Engineer: The target is bacterial uS8, a protein of the small ribosomal subunit. Its site is a patch of loops flanked by helix and strand residues, and the binder is a nanobody.

Target sequence: MITDPIADLLTRIRNASRARHEFVLIPYSKIKESLVTVLSAEGFIGEVKIVRNEKFPQLKVFLIPENSAIELVRKSTPGRRSYLSCSDLRPVKNGYGIGIVSTSKGLLITEKAIEEGLGGEYICEVY

Starting nanobody: QVQLQESGGGLVQAGDSLRLSCAASGRTSELKVMGWFRQAPGKEREFVAGIRLSSGTTHYADFVKGRFTISRDNVKNTVYLQMNSLKPEDTAVYYCAAREFTPNFNEPSLYKYWGQGTQVTVSS

Here is the predicted structure of the unmutated complex.
């Protein structure tokens, strides 16, 4: 049993990127899909597809060869939740990276959460 | 297949301002970052400014902090570099660059698309 599915997702992406794999397969869930959709839209990973021809659906996450050194840092965990107000949100790596916040409007990067005046659970940082 | 076209360079006096433009054409929907680099004679190409196209988040080299501003026009697929308080040491060829991923704004080897460059000359 995986006790932190988000941490598992981040680790699989990190390991596959460092191994220079073209893609990584990740067991499907709505939160994982939402997270990788944000990462893809922000240009840290490539295209994301859902593969449905086996017992369980999987996310096929394409990786960017030029970004094999991607860092993905888990912040809030099931054992120790981390919530930040809008005023606590700060740029990640002086704007080179992103922070991802779970808000009432879904997963947002820190810049958009600040723009919207929203705080929430601080999920991870990517750079 | 992206083409970048710079414009706005020229000869100016110390203390003057210039506004550089970089228009992107072709398959621009895949672009994530655009930026400006410069290269003075006998020196390596160095990062000036970058912008993440999705959020508008900007980053600047330390030497241009407070003097230059990068901005974008999503409708025209164009980025701008407003250069104020120009100094003779800003004299260089300025290059627009673009790429399809976000990290490491300041690493020129990671940019896939480049313009031909526009000369900026600042006399004392």

How should I read the comparisons?

Analyst: Every structure and effect on binding here is a computed estimate, plausible but unmeasured. Each variant is compared with the parent, meaning the best design so far. Numbering is sequential along each chain, with no antibody scheme.

At the start, the nanobody's CDR1 lies against target Gly43. CDR2 faces target Glu42, Glu111 and the loop from Asn94 to Tyr96, while CDR3 covers target Glu42 to Phe44, Ile64, Glu66, Asn67 and Tyr96.

Engineer: Would Thr57→Pro/Thr58→Gly in CDR2 be considered an affinity-maturing change?

Analyst: Yes, it is predicted to mature affinity, and it becomes the parent. Thr57 rests on target Gly95 and hydrogen-bonds to Glu111, whereas proline packs against both without that bond. Position 58 only grazes target Asn94 either way. Elsewhere, binder His59 loses its hydrogen bond to target Tyr96, and the backbone of binder Asn104 gains one. The pair may reshape the loop favorably, but neither substitution can take the credit alone.

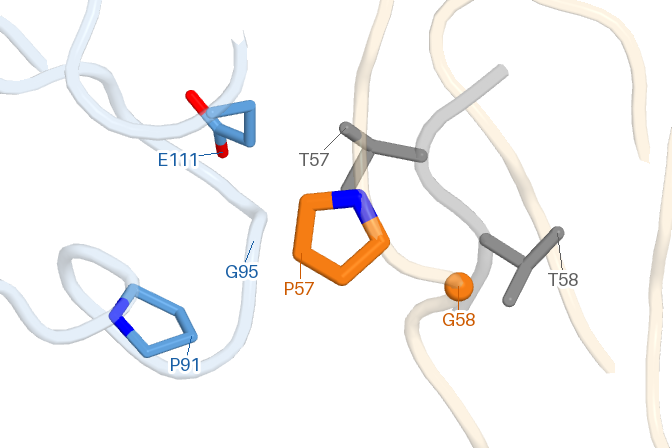
Thr57→Pro/Thr58→Gly beside target Pro91, Gly95 and Glu111, with old side chains gray, new ones orange and target residues blue. The close-ups each come from a single predicted structure, whose polar contacts are dashed; the text goes by what most predictions agree on, which may be fewer bonds.

Engineer: Does the Arg52→Val variant, in CDR2, lose affinity for the target?

Analyst: Yes, predicted affinity falls sharply. In the parent, Arg52 forms salt bridges with target Glu42 and Glu111 and hydrogen-bonds to the backbone of Gly95 and Gly97. A short, nonpolar valine offers none of that chemistry, which may be why the variant cannot be placed reliably on the target.

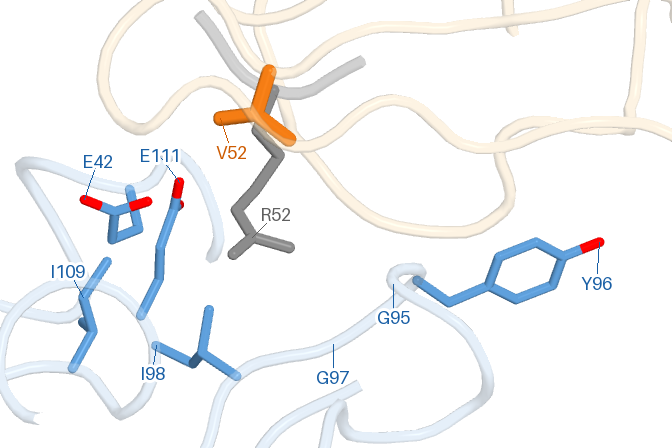
Arg52→Val among target Glu42, Gly95, Gly97 and Glu111.

Engineer: Where does Ser55→Asp/Pro103→Leu land relative to the parent?

Analyst: Far below it in predicted binding, with no dependable bound arrangement. In the parent, CDR2's Ser55 skims target Ile109, Glu111, Lys112 and Glu115, and CDR3's Pro103 sits against target Phe44 and Asn67. Aspartate might be repelled by the glutamates, or leucine might be too bulky, but the effects cannot be separated.

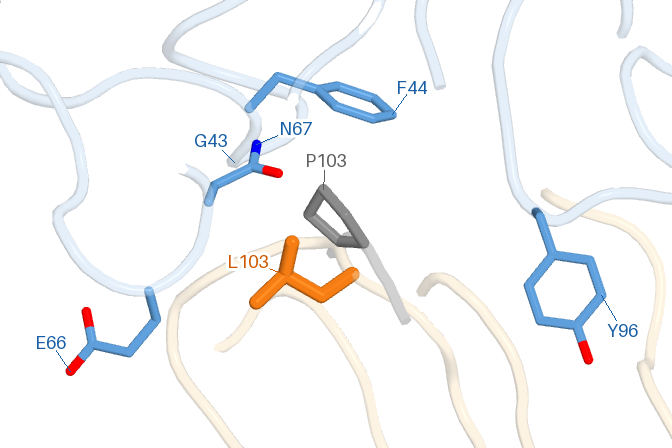
The Pro103→Leu substitution near target Phe44, Glu66 and Asn67.

Engineer: Classify the effect of Arg52→Lys on binding as increased, decreased or unchanged.

Analyst: Decreased, by prediction, and its placement is uncertain. Lysine keeps the positive charge suited to target Glu42 and Glu111. Its amine probably cannot span those acids and the nearby backbone as arginine's broad guanidinium group does, so charge alone seems insufficient.

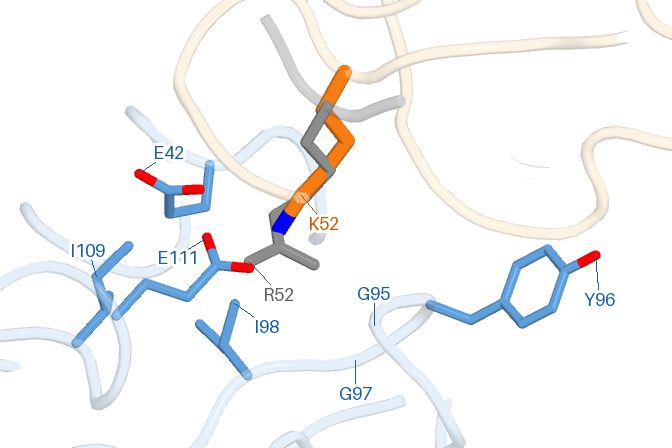
Arg52→Lys with target Glu42, Glu111 and the Gly95 to Ile98 stretch.

Engineer: Would Pro103→Val count as affinity-maturing?

Analyst: No, modelled affinity stays about flat, so the parent is kept. Valine retains proline's contact with target Asn67 but gives up Phe44. Binder Ser55 and His59 gain hydrogen bonds to target Glu42 and Tyr96 respectively, while the backbone of binder Asn104 loses its bond to Tyr96. These shifts may roughly cancel.

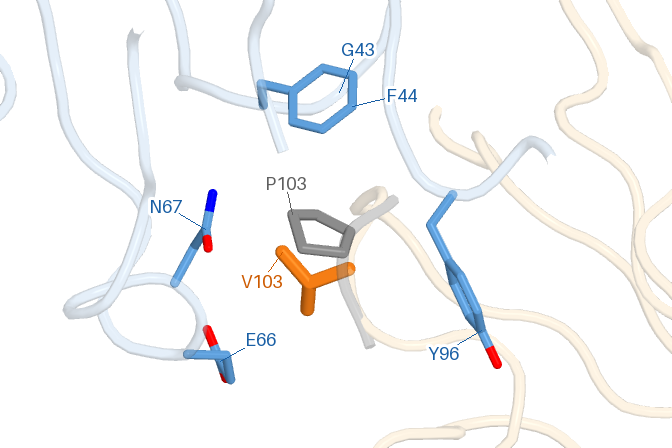
Pro103→Val beside target Phe44, Asn67 and Tyr96.

Engineer: Does Asn104→Gly in CDR3 cost affinity?

Analyst: Yes, a loss is predicted. Asn104 lies against target Tyr96 and hydrogen-bonds to it through both backbone and side chain. Glycine keeps no lasting contact and may also loosen the loop. A new hydrogen bond from binder Ser55 to target Glu42 apparently does not compensate.

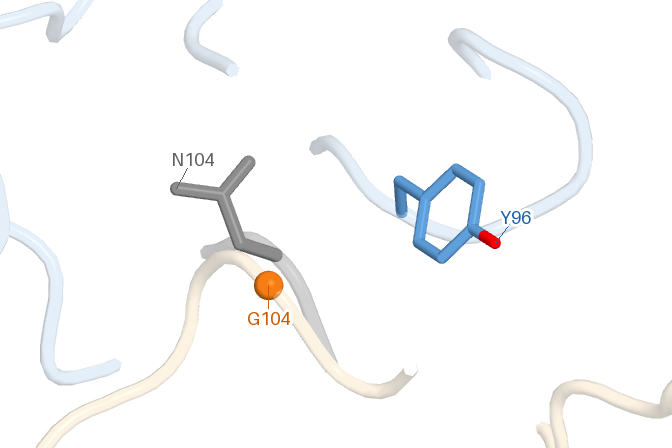
Asn104→Gly next to target Tyr96.

Engineer: Where does Arg52→Leu stand against the parent?

Analyst: Far below it in computed binding, and no clear docking emerges. Leucine is larger than valine, but it cannot pair with the target's glutamates or donate side-chain hydrogen bonds either. Hydrophobic bulk appears to be a poor substitute at this polar spot.

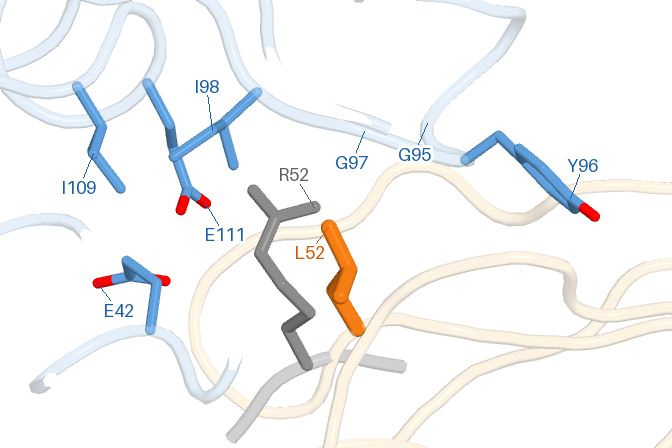
Arg52→Leu amid target Glu42, Ile98, Ile109 and Glu111.

Engineer: Is binding increased, decreased or unchanged by Lys32→Trp in CDR1?

Analyst: Greatly decreased, in the prediction. Lys32 hydrogen-bonds to the backbone of target Ala41 and leans on Gly43. A rigid indole may not fit where the slender lysine reaches, although the variant's position is too uncertain to show a clash.

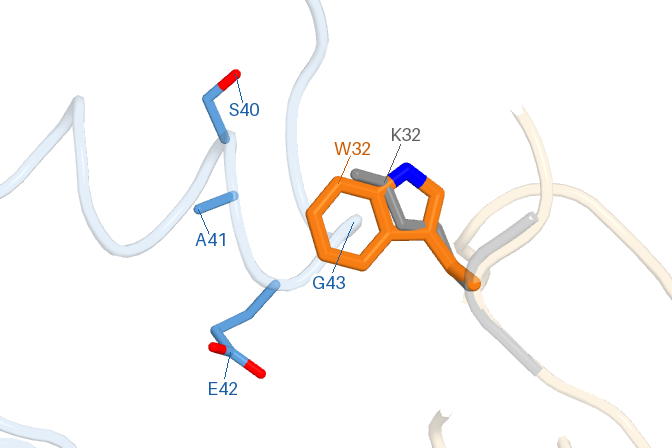
Lys32→Trp laid onto the parent's pose, beside target Ser40 to Gly43.

Engineer: Would Pro57→Ala mature affinity?

Analyst: No, expected affinity is about level, and proline stays. Alanine still touches target Glu111 but no longer Gly95. This suggests that the proline ring is not essential to the earlier gain from changing positions 57 and 58.

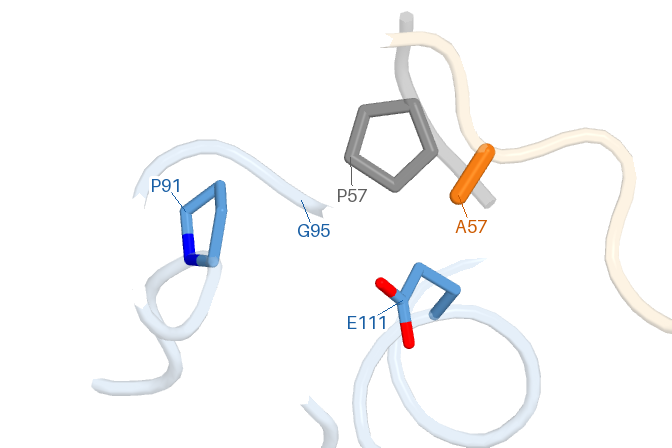
Pro57→Ala near target Pro91, Gly95 and Glu111.

Engineer: Does the Arg52→Tyr variant lose affinity?

Analyst: Yes, the predicted loss is large, and the complex has no trustworthy geometry. Tyrosine has length and a hydroxyl that can hydrogen-bond. Being neutral, though, it cannot replace the salt bridges to target Glu42 and Glu111, and its ring may fit poorly.

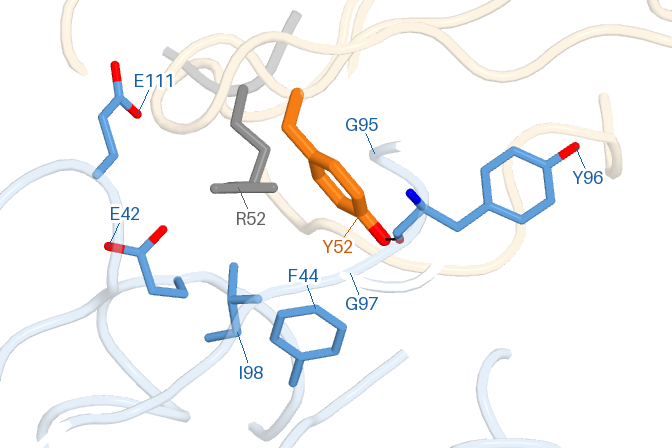
Arg52→Tyr among target Glu42, Phe44, Tyr96 and Glu111.

Engineer: Where does Pro103→Thr land relative to the parent?

Analyst: Above it in predicted binding, so this variant is the new parent. Proline packs against target Phe44 and Asn67, whereas threonine leaves Phe44, stays against Asn67 and adds a hydrogen bond to it. Since the similarly shaped valine brings no gain, the hydroxyl is the likely advantage.

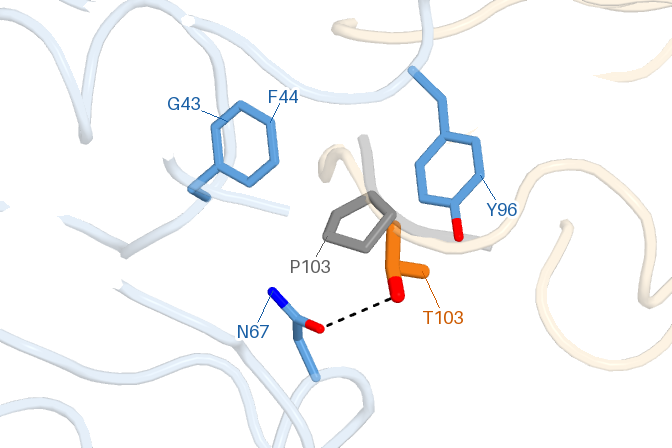
Pro103→Thr with target Gly43, Phe44, Asn67 and Tyr96.

Engineer: How would you classify the effect of Lys32→Ser/Thr102→Val on binding?

Analyst: As a steep predicted decrease, with no settled binding mode. In the parent, CDR3's Thr102 hydrogen-bonds to the backbone of target Glu42, pairs backbone to backbone with Gly43, and nestles against Gly43 and Phe44. Valine lacks its hydroxyl, and serine is probably too short to keep Lys32's bond to target Ala41. Either substitution, or both, could be responsible.

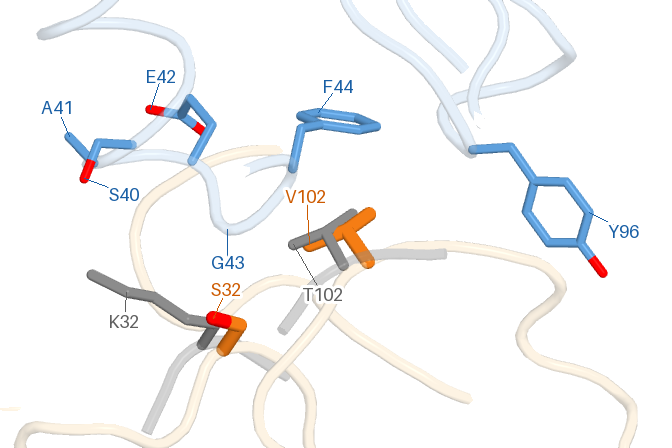
Lys32→Ser/Thr102→Val along target Ser40 to Phe44, with Tyr96.

Engineer: Is Asn104→Arg an affinity-maturing substitution?

Analyst: Yes, computed affinity improves, and arginine is carried forward. In the parent carrying Thr103, Asn104 merely brushes target Tyr96, whereas arginine packs against it. A long side chain with a flat, charged end suits an aromatic ring. That plausibly outweighs binder Arg52 losing its hydrogen bond to the backbone of target Gly97.

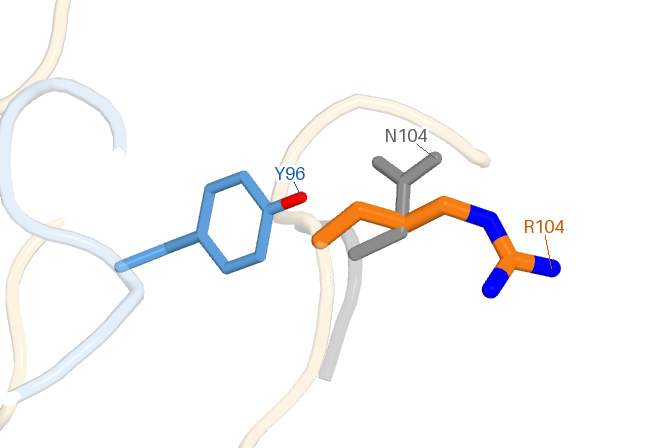
Asn104→Arg beside target Tyr96.

Engineer: Does Arg52→Ser give up affinity?

Analyst: Yes, a great deal by prediction, and the nanobody finds no convincing position. The parent's Arg52 still bridges target Glu42 and Glu111 and bonds to the Gly95 backbone. Serine is polar but uncharged, and presumably much too short to reach those partners.

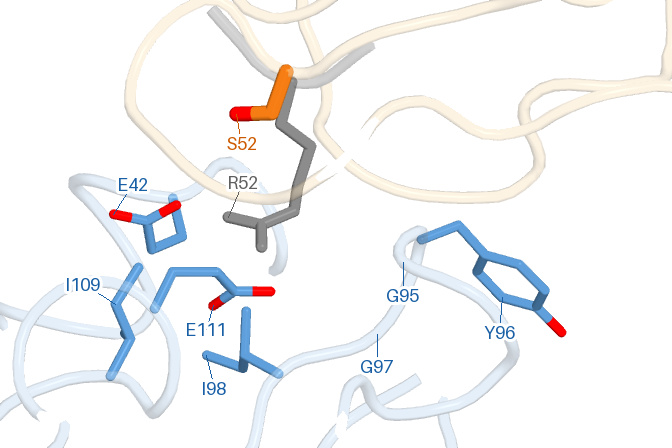
Arg52→Ser laid onto the parent's pose, near target Glu42, Gly95 and Glu111.

Engineer: Where does Gly56→Asp in CDR2 land against the parent?

Analyst: Below it in modelled binding, so glycine stays. Gly56 lightly touches target Glu111, while aspartate holds no stable contact. Packing against Glu111 passes from binder Pro57 to Ser55, and binder His59 loses both its hydrogen bond and its packing with target Asn94. Charge repulsion, or the loss of glycine's backbone freedom, may displace the loop.

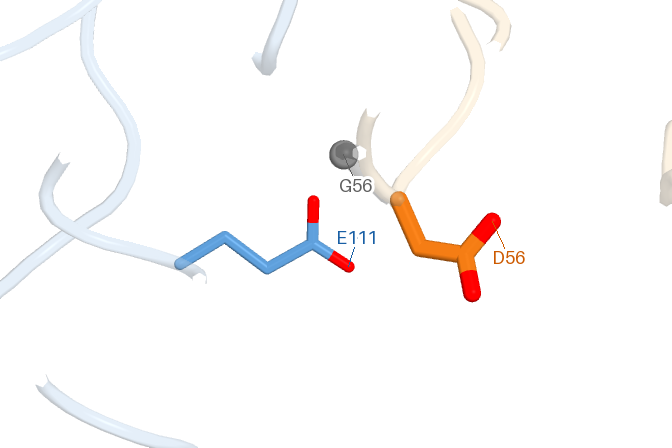
Gly56→Asp next to target Glu111.

Engineer: Which design is best overall?

Analyst: The one carrying Thr57→Pro/Thr58→Gly/Pro103→Thr/Asn104→Arg. It is predicted to bind far better than the starting nanobody, with moderate confidence in the modelled interface.

Final sequence: QVQLQESGGGLVQAGDSLRLSCAASGRTSELKVMGWFRQAPGKEREFVAGIRLSSGPGHYADFVKGRFTISRDNVKNTVYLQMNSLKPEDTAVYYCAAREFTTRFNEPSLYKYWGQGTQVTVSS

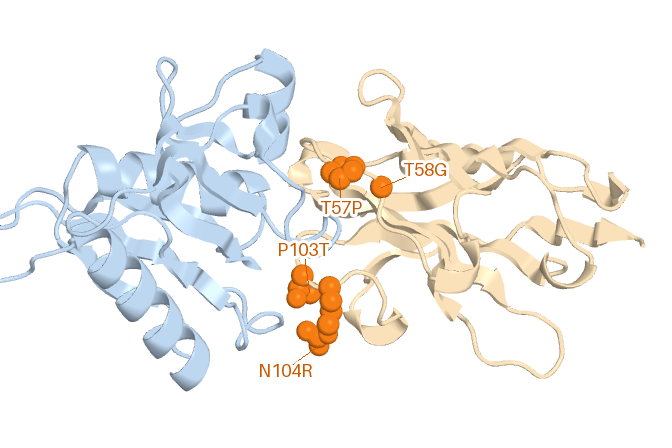
The whole final complex, with the target pale blue, the binder pale orange and side chains that differ from the start as orange spheres.

Engineer: What does this target want from a binder?

Analyst: Most clearly, the predictions favor arginine at binder position 52, linking target Glu42, Glu111 and the Gly95 backbone. They also favor keeping binder Lys32 and Thr102, which hydrogen-bond to the target backbone from Ala41 to Gly43, although Thr102 is never changed alone.

In CDR3, they prefer a small hydroxyl-bearing side chain at 103 for target Asn67, and arginine at 104 against target Tyr96. Binder Phe101 packs against target Ile64 and Glu66, and Phe105 against Gly95 and Tyr96. In CDR2, Ser54 and His59 hydrogen-bond to target Glu42 and Asn94 respectively. These residues and the phenylalanines are never varied, so their importance is inferred from contacts alone. Alongside Gly58, position 57 accepts proline or alanine.

The predictions argue against replacing Arg52, even with lysine, and against tryptophan at 32, glycine at 104 or aspartate at 56, close to target Glu111.